# Reshaping a Minibinder Against a FeoA-like Domain

The target is the ferrous iron transporter FeoA-like domain-containing protein from an unclassified Candidatus Bathyarchaeota.

Target sequence: MTNLSDESEEILERLWIIGKEKEEICTLKKLDLTENDDGLKELQNLKLINLKVGKLELTTTGLKEATNVIRRHRLAERLLTDIIDASKDFLEEAACKFEHGLRRGVDDNICVLLGHPRLCPHGKPIPRGKCCLDEIHQTPGIISKLSGMIAGQEGDVAHLQTKDSKKLQRMISMGILPGTRIKMIQTFPTYVFQLELSQVAVDKEIADEIYLRLINSRASKIEKKKGIWMPGRHRFRRGLR

Starting minibinder sequence: MSDVDFESEYGKTKIYYIRSNPEIRRFLRRQKRIAREEIERRERDPDPDEEKLERWRRNLRRLLFILQ

Folding the sequences together gives this model.
């Protein structure tokens, strides 16, 4: 989580748009700033920008931070547009505060929710994040049902395909959500898999309704789970709702 | 391509995901507060733009539905 002031994040956003996206030289005059601006001073003190003879440049770390600000802003716009059908007026009136209301990491949750959108509502690219890496790297992602996994395979939940709202609520209450990493432990007599720090057991009917993007299973040796399958770690009590 | 049909199974899944994610709910509650404040400001205008005001009210109604 970044501790940047709202003013500093606005400067980073403007620098990214002018310098990175438009590929133009950014000056204090163009930003209507002086060297005494508090946000500018904060960014210099954190070594996120360089100021030379009135010209502003992002440092390597500054580019990373500015890219995250842009990503948060554009994902927030996408969310509001897609989920509440936000009007242009709503987006324009609220836009200056979007990124300040999102913490690092929540942008990835929004990205997963929306299906890794590539464009914001204004047609601008949304910078890719950690949750998008498999799509970017073009490693062949095999989409598989949970029921099609073998022991030792890992995958990230891609989507849930069920028409039964009670089953959907149960899956969500167990923590089976888009973007969650799971590792298959056993497939007989029931499907048992590691879900973060818990082990979860489901029958074939449920396993047939969960789709995952498989990843390479060879890496699990170092990540050996400390979790042991335990009766009762299953979330059956929450499923009563 | 982005309008959510809340009555479809796909839309129901998105609503459940949002409701189970505290940080997304927190963000949307903030947007709800912003919408209420803007609606109140526009309602105090002696000659408001009724079309804009109704669009803001619609956005608030959708936020309330999602956040219930």
């Amino acid at each position: 989580m970044t501790n940047l002031s709202d003013e500093s994040e606005e400067i980073l956003e403007r620098l990214w748009i002018i310098g990175k996206e438009k590929e133009e030289i950014c000056t204090l005059k163009k930003l209507d700033l002086t060297e005494n601006d508090d946000g500018l001073k904060e960014l210099q003190n954190l070594k996120l920008i360089n100021l030379k003879v009135g010209k502003l440049e992002l440092t390597t770390t500054g580019l990373k931070e500015a890219t995250n600000v842009i990503r948060r802003h554009r994902l927030a716009e996408r969310l509001l547009t897609d989920i509440i059908d936000a009007s242009k007026d709503f987006l324009e009136e609220a836009a200056c505060k979007f990124e300040h209301g999102l913490r690092r990491g929540v942008d990835d949750n929004i990205c997963v929710l929306l299906g890794h959108p590539r464009l914001c509502p204004h047609g601008k690219p949304i910078p890719r994040g950690k949750c998008c890496l498999d799509e970017i790297h073009q490693t062949p992602g095999i989409i598989s049902k949970l029921s099609g996994m073998i022991a030792g395979q890992e995958g990230d939940v891609a989507h849930l395909q069920t028409k039964d709202s009670k089953k959907l609520q149960r899956m969500i209450s167990m923590g089976i959500l888009p973007g969650t990493r799971i590792k298959m432990i056993q497939t007989f007599p029931t499907y048992v898999f590691q879900l973060e720090l818990s082990q979860v057991a489901v029958d074939k009917e449920i396993a047939d309704e969960i789709y995952l993007r498989l990843i390479n299973s060879r890496a699990s040796k170092i990540e050996k789970k400390k979790g042991i399958w335990m009766p009762g770690r299953h979330r059956f009590r929450r499923g009563l709702r | 391509m982005s309008d959510v049909d809340f009555e479809s199974e796909y839309g129901k899944t998105k609503i459940y995901y949002i409701r189970s994610n505290p940080e997304i709910r927190r963000f949307l509650r903030r947007q709800k507060r912003i919408a209420r404040e803007e609606i109140e400001r526009r309602e105090r205008d002696p000659d408001p733009d009724e079309e804009k005001l109704e669009r803001w009210r619609r956005n608030l109604r959708r936020l309330l539905f999602i956040l219930q």

Every structure and every binding effect described here was computed; none was measured.

## 1. K52R

The replacement K52R, on the binder's helix 3, was predicted to leave the stability of the complex about unchanged. K52 packed on the target's D89. R52 kept that contact and added salt bridges with D89 and E93. Both side chains are positively charged, which may be why either suits this acidic patch. The best design so far kept K52.

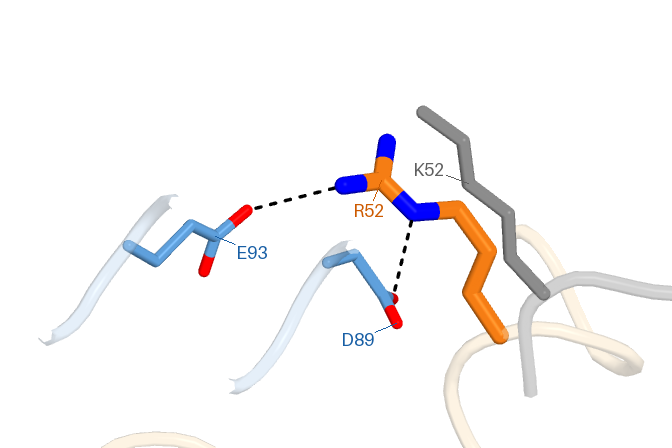
Close-up of K52R, with the old side chain in gray, the new one in orange and the target's D89 and E93 in blue. Only one of the repeated predictions is pictured each time, with dashes for its possible hydrogen bonds; the text goes by what most predictions agree on, which may be fewer bonds.

## 2. R62N

The replacement R62N, also on helix 3, was predicted to destabilize the complex. R62 hydrogen-bonded through its side chain to the backbone of the target's I83 and I84, and packed on I84 and D85. The model did not place N62 reliably, so its contacts cannot be compared. Asparagine is shorter and uncharged, and may have been a poorer partner for D85. R62 stayed.

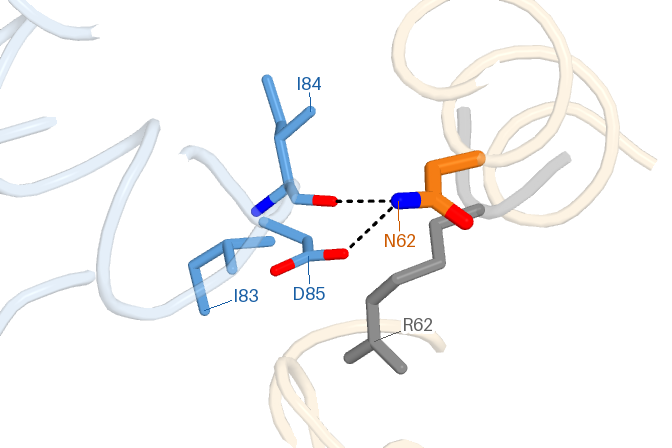
Close-up of R62N beside the target's I83, I84 and D85.

## 3. E23G

The replacement E23G, on helix 2, was predicted to stabilize the complex, and it became the best design so far. E23 had formed a salt bridge with the target's R103 and packed on V106; G23 made only slight contact with V106. Elsewhere, the binder's N21 came to pack on N109, while Y17 lost its contact with P178. Losing a salt bridge would suggest the opposite result, so the contacts do not explain this one.

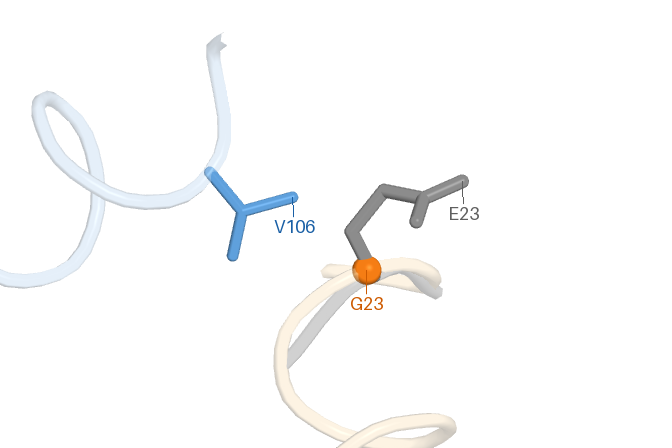
Close-up of E23G near the target's V106, with the old binder laid onto the new pose.

## 4. A35I with R55Y

The replacements A35I, on helix 2, and R55Y, on helix 3, were together predicted to destabilize the complex strongly. A35 had only grazed the target's F90, whereas I35 packed on F98. R55 had packed on S87 and paired with D89; Y55 instead hydrogen-bonded to the backbone of S87 and packed on F90. The binder also shifted, and K52 and W56 lost contacts with D89 and E93. Loss of the positive charge facing D89 may have contributed, but the two replacements were not separated. Neither was kept.

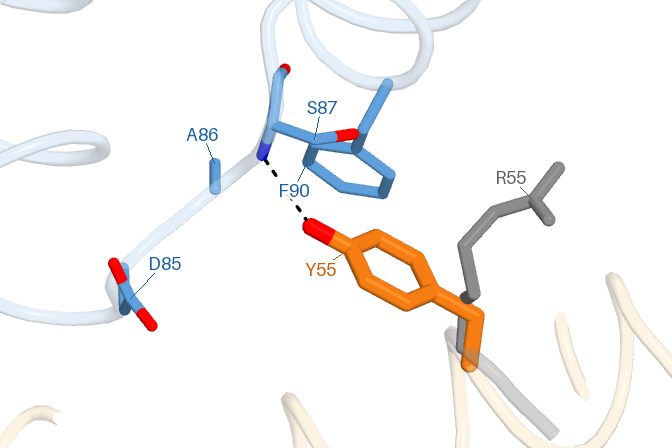
Close-up of R55Y among the target's D85, A86, S87 and F90, with the old binder laid onto the new pose.

## 5. R26F with R62F

The replacements R26F, on helix 2, and R62F, on helix 3, were together predicted to destabilize the complex. R26 had sat near the target's R103, a like charge, and F26 packed on that residue. R62 had hydrogen-bonded to the backbone of I84; F62 packed on I83 and I84 but, having no polar group in its side chain, could not replace that bond. The pose moved as well, costing the salt bridge between R55 and D89. The pair was dropped, with the blame unassigned.

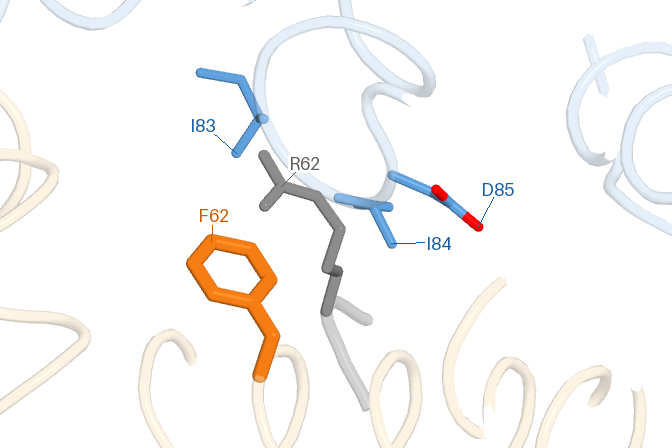
Close-up of R62F beside the target's I83, I84 and D85.

## 6. L28D with Q31E

The replacements L28D and Q31E, both on helix 2, were together predicted to destabilize the complex strongly. L28 had lightly touched the target's L79 and L80, and Q31 had done the same with L80, F90 and A94. Neither new side chain was placed reliably, so the new contacts are unknown. Two added negative charges beside a largely nonpolar surface are a plausible cause. The best design so far was unchanged.

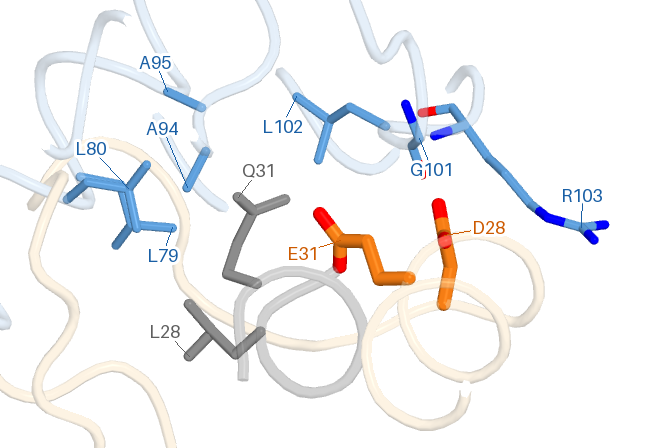
Close-up of L28D and Q31E near the target's L79, L80, A94, A95, G101, L102 and R103, with the variant laid onto the earlier design's pose.

## 7. R30H with N59F

The replacements R30H, on helix 2, and N59F, on helix 3, were together predicted to destabilize the complex. H30 packed on the target's G101 just as R30 had. N59 had packed on F90, while F59 spread over L80, I84, A86, F90 and F98. That larger nonpolar contact came with a shifted pose, in which R55 lost its salt bridge with D89 and K52 its packing there. Those losses may have outweighed the gain. Neither replacement was carried forward.

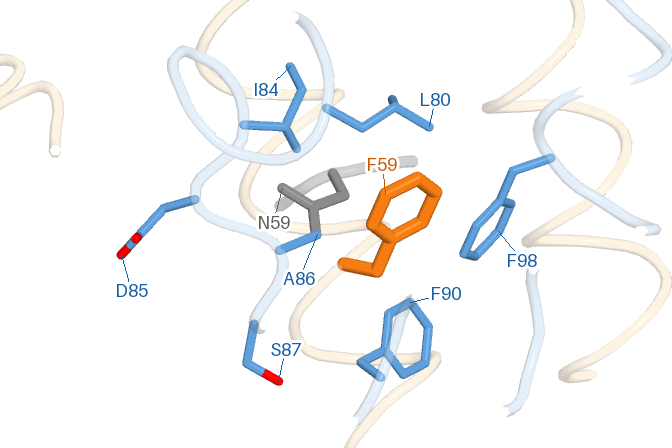
Close-up of N59F among the target's L80, I84, D85, A86, S87, F90 and F98.

## 8. G11M

The replacement G11M, on helix 1, was predicted to stabilize the complex, and the variant became the best design so far. G11 had no steady contact with the target; M11 packed on I83. Covering one nonpolar residue with another probably helped. In addition, Y17 regained its packing on P178, and R26 no longer sat close to the like-charged R103.

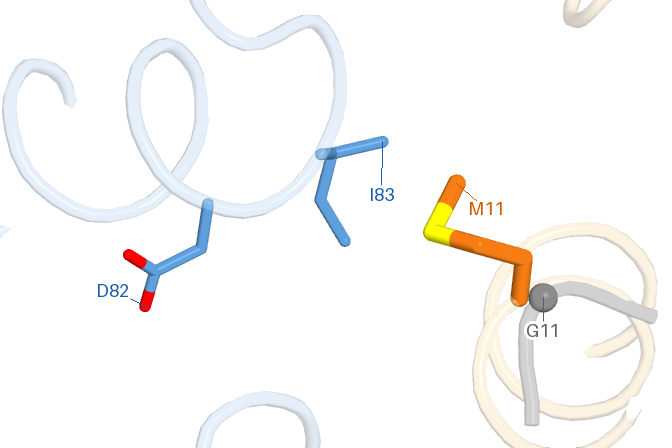
Close-up of G11M near the target's D82 and I83, with the old binder laid onto the new pose.

## 9. M11F with T13I

The replacements M11F and T13I, both on helix 1, were together predicted to destabilize the complex. F11 packed on the target's I83, as M11 had. T13 had packed on L160, and I13 moved to L168 and I172. Meanwhile the binder's K14 lost its hydrogen bond to the backbone of L113, and R26 again lay near R103. The lost hydrogen bond may account for part of the result. M11 and T13 were retained.

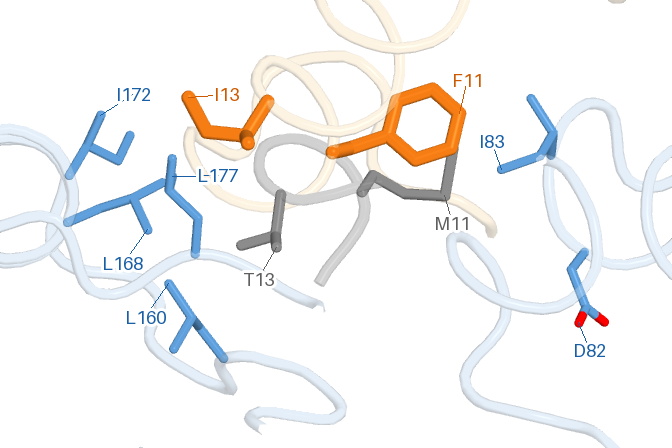
Close-up of M11F and T13I near the target's D82, I83, L160, L168, I172 and L177.

## 10. K14Y with Y16I

The replacements K14Y and Y16I, both on helix 1, were together predicted to destabilize the complex strongly. K14 had packed on the target's I83 and L113 and hydrogen-bonded to the backbone of L113; Y14 kept only the packing on I83. Y16 had packed on L177, where I16 found no steady contact. Y17 and A35 also lost their packing on P178 and F90. Lost contact at both positions fits the outcome without dividing the blame. The variant was set aside.

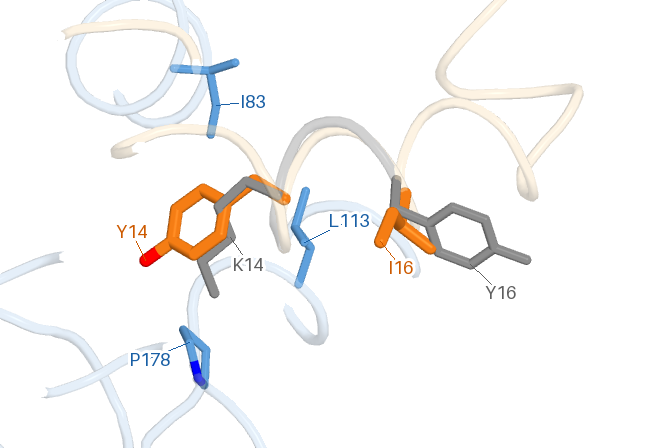
Close-up of K14Y and Y16I near the target's I83, L113 and P178, with the old binder laid onto the new pose.

## 11. I34T with I66N

The replacements I34T, on helix 2, and I66N, on helix 3, were together predicted to destabilize the complex strongly. I34 had made faint contact with the target's A94 and K97, while I66 had packed on I83. The model gave no reliable placement for either new side chain. Polar asparagine is a poor match for isoleucine, which may explain some of the loss. Both isoleucines stayed.

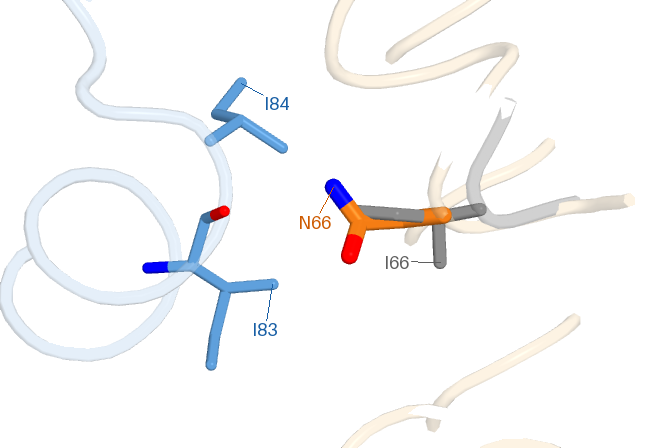
Close-up of I66N near the target's I83 and I84, with the variant laid onto the earlier design's pose.

## 12. E9G

The replacement E9G, on helix 1, was predicted to leave the stability of the complex about unchanged. E9 had packed on the target's K163, D164 and S165; G9, with no side chain, touched nothing steadily. Those contacts probably contributed little, perhaps because E9 faced both a positive and a negative residue. The best design so far kept E9.

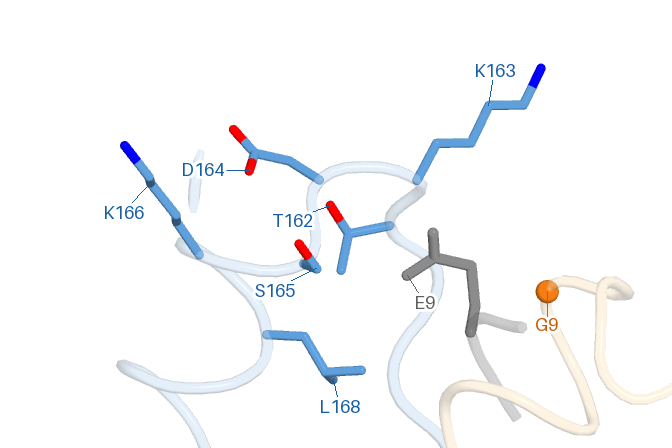
Close-up of E9G near the target's T162, K163, D164, S165, K166 and L168.

## 13. Y16F with I18K

The replacements Y16F and I18K, both on helix 1, were together predicted to destabilize the complex strongly. Y16 had packed on the target's L177, and I18 on I83 and L113. Neither new side chain could be located with confidence. Lysine would bring a charge to a nonpolar contact, a likely though unisolated cause. Y16 and I18 remained.

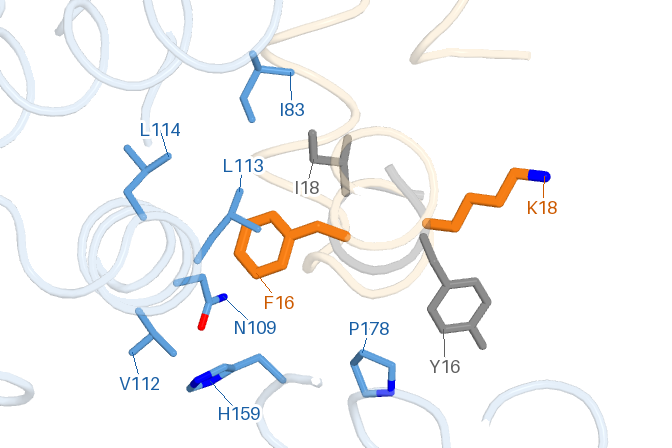
Close-up of Y16F and I18K near the target's I83, N109, V112, L113, L114, H159 and P178, with the variant laid onto the earlier design's pose.

## 14. R62N with I66V

The replacements R62N and I66V, both on helix 3, were together predicted to stabilize the complex, making this the best design so far. N62 kept what R62 had: a hydrogen bond to the backbone of the target's I84 and packing on that residue. V66 still packed on I83, as I66 had. Nearby, N59 gained packing on A86 and a hydrogen bond to the backbone of D85. R62N alone had fared worse in the starting design, so its effect may depend on its surroundings.

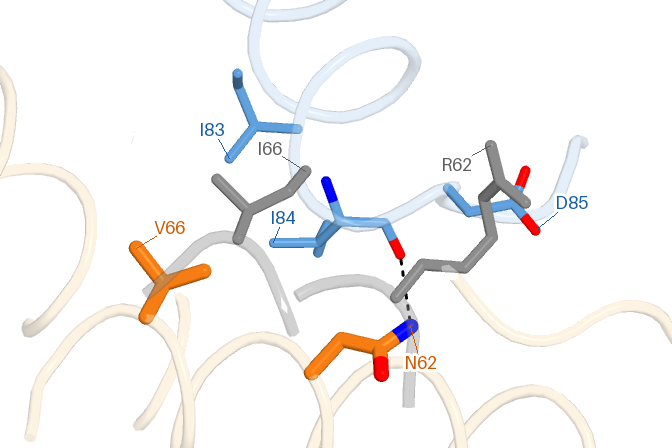
Close-up of R62N and I66V near the target's I83, I84 and D85.

## 15. I34E

The replacement I34E, on helix 2, was predicted to leave the stability of the complex about unchanged. I34 had packed on the target's K97, but E34 barely reached it, and no salt bridge formed despite the opposite charges. The pose shifted, and R30 and N59 lost hydrogen bonds to the backbone of K97 and D85. Why these losses cost so little is not clear from the contacts. I34 was kept.

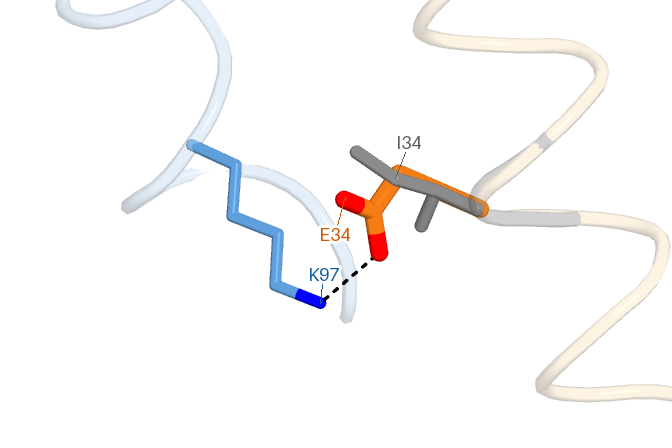
Close-up of I34E near the target's K97, with the old binder laid onto the new pose.

## 16. E9G with Q31M

The replacements E9G, on helix 1, and Q31M, on helix 2, were together predicted to stabilize the complex, and the variant became the best design so far. Position 9 had no steady contact before or after. Q31 had packed on the target's F98; M31 packed on both L80 and F98. A nonpolar side chain suits those neighbors, which may have helped, though Q31M was never tested alone. V4 also gained packing on I84, while R30 and N59 lost backbone-directed hydrogen bonds.

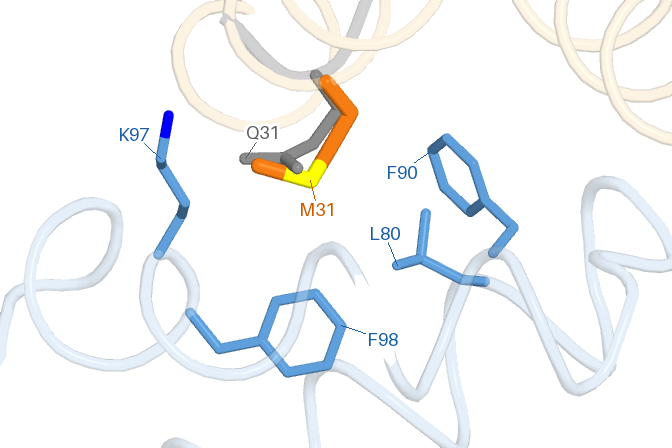
Close-up of Q31M near the target's L80, F90, K97 and F98, with the old binder laid onto the new pose.

## 17. N59Y

The replacement N59Y, on helix 3, was predicted to destabilize the complex strongly. N59 had packed on the target's A86 and F90 and hydrogen-bonded to both the side chain and the backbone of S87. Y59 kept the packing on F90 and one bond to S87, but lost the rest. V4, A35 and K52 each lost a contact too. Tyrosine's bulk may have been hard to fit here. N59 stayed.

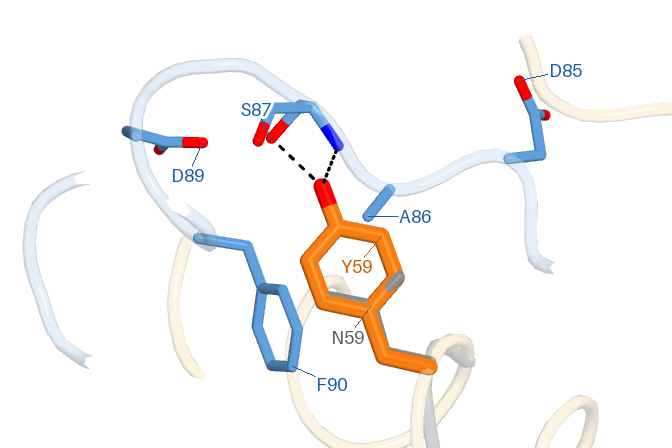
Close-up of N59Y among the target's D85, A86, S87, D89 and F90, with the old binder laid onto the new pose.

## 18. V4I with L63F

The replacements V4I, in the loop before helix 1, and L63F, on helix 3, were together predicted to leave the stability of the complex about unchanged. V4 had packed on the target's I84 and D85; I4 packed on D82, I83 and D85. L63 had packed on I84, and F63 reached L80 and F90 as well. N59, however, lost its packing on F90. The wider nonpolar contact brought no predicted gain, for reasons the contacts leave open. V4 and L63 were retained.

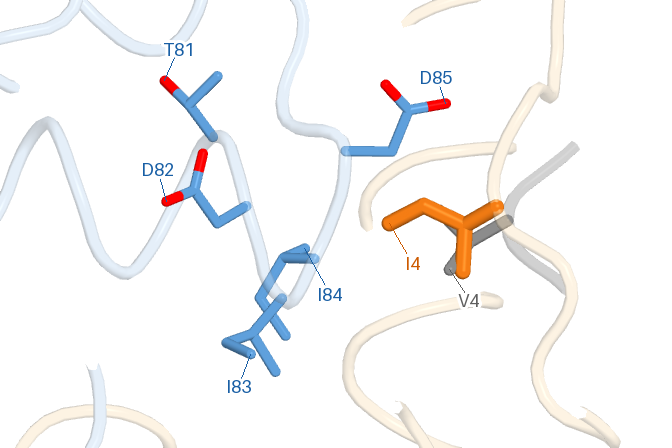
Close-up of V4I near the target's T81, D82, I83, I84 and D85, with the old binder laid onto the new pose.

## The final design

The overall best was the variant from section 16, which carries E9G, G11M, E23G, Q31M, R62N and I66V. It was predicted to stabilize the complex strongly relative to the starting design.

Final binder sequence: MSDVDFESGYMKTKIYYIRSNPGIRRFLRRMKRIAREEIERRERDPDPDEEKLERWRRNLRNLLFVLQ

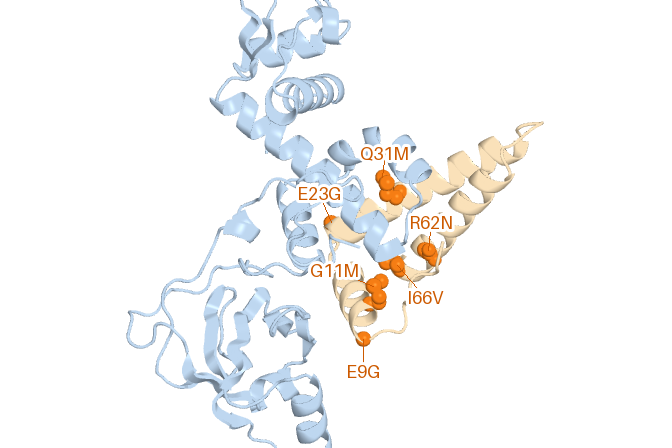
The whole final complex, with the target in pale blue, the binder in pale orange and the side chains that differ from the start as orange spheres.

## What this target wants from a binder

The predictions favor nonpolar side chains on helix 1 facing the target's I83 and L113: methionine at 11 and isoleucine at 18, with K14 between them also bonding to the backbone of L113. On helix 2, F27 and M31 cover L80 and F98. M31 is favored only in company with E9G, and acidic residues at 28 and 31 did badly together.

On helix 3, positive side chains at 52 and 55 suit D89 and E93, and R58 pairs with D85. N59 is best left alone: tyrosine there did badly by itself, and phenylalanine did badly alongside R30H. Position 66 favors a small nonpolar residue facing I83. Asparagine at 62 was favored only in the later design, together with I66V.

Glycine at 23 was favored on its own, though without an evident reason, and position 9 seems tolerant. The predictions advise against placing charge on the nonpolar patches, and against assuming that a larger side chain, or more contact, means a more stable complex.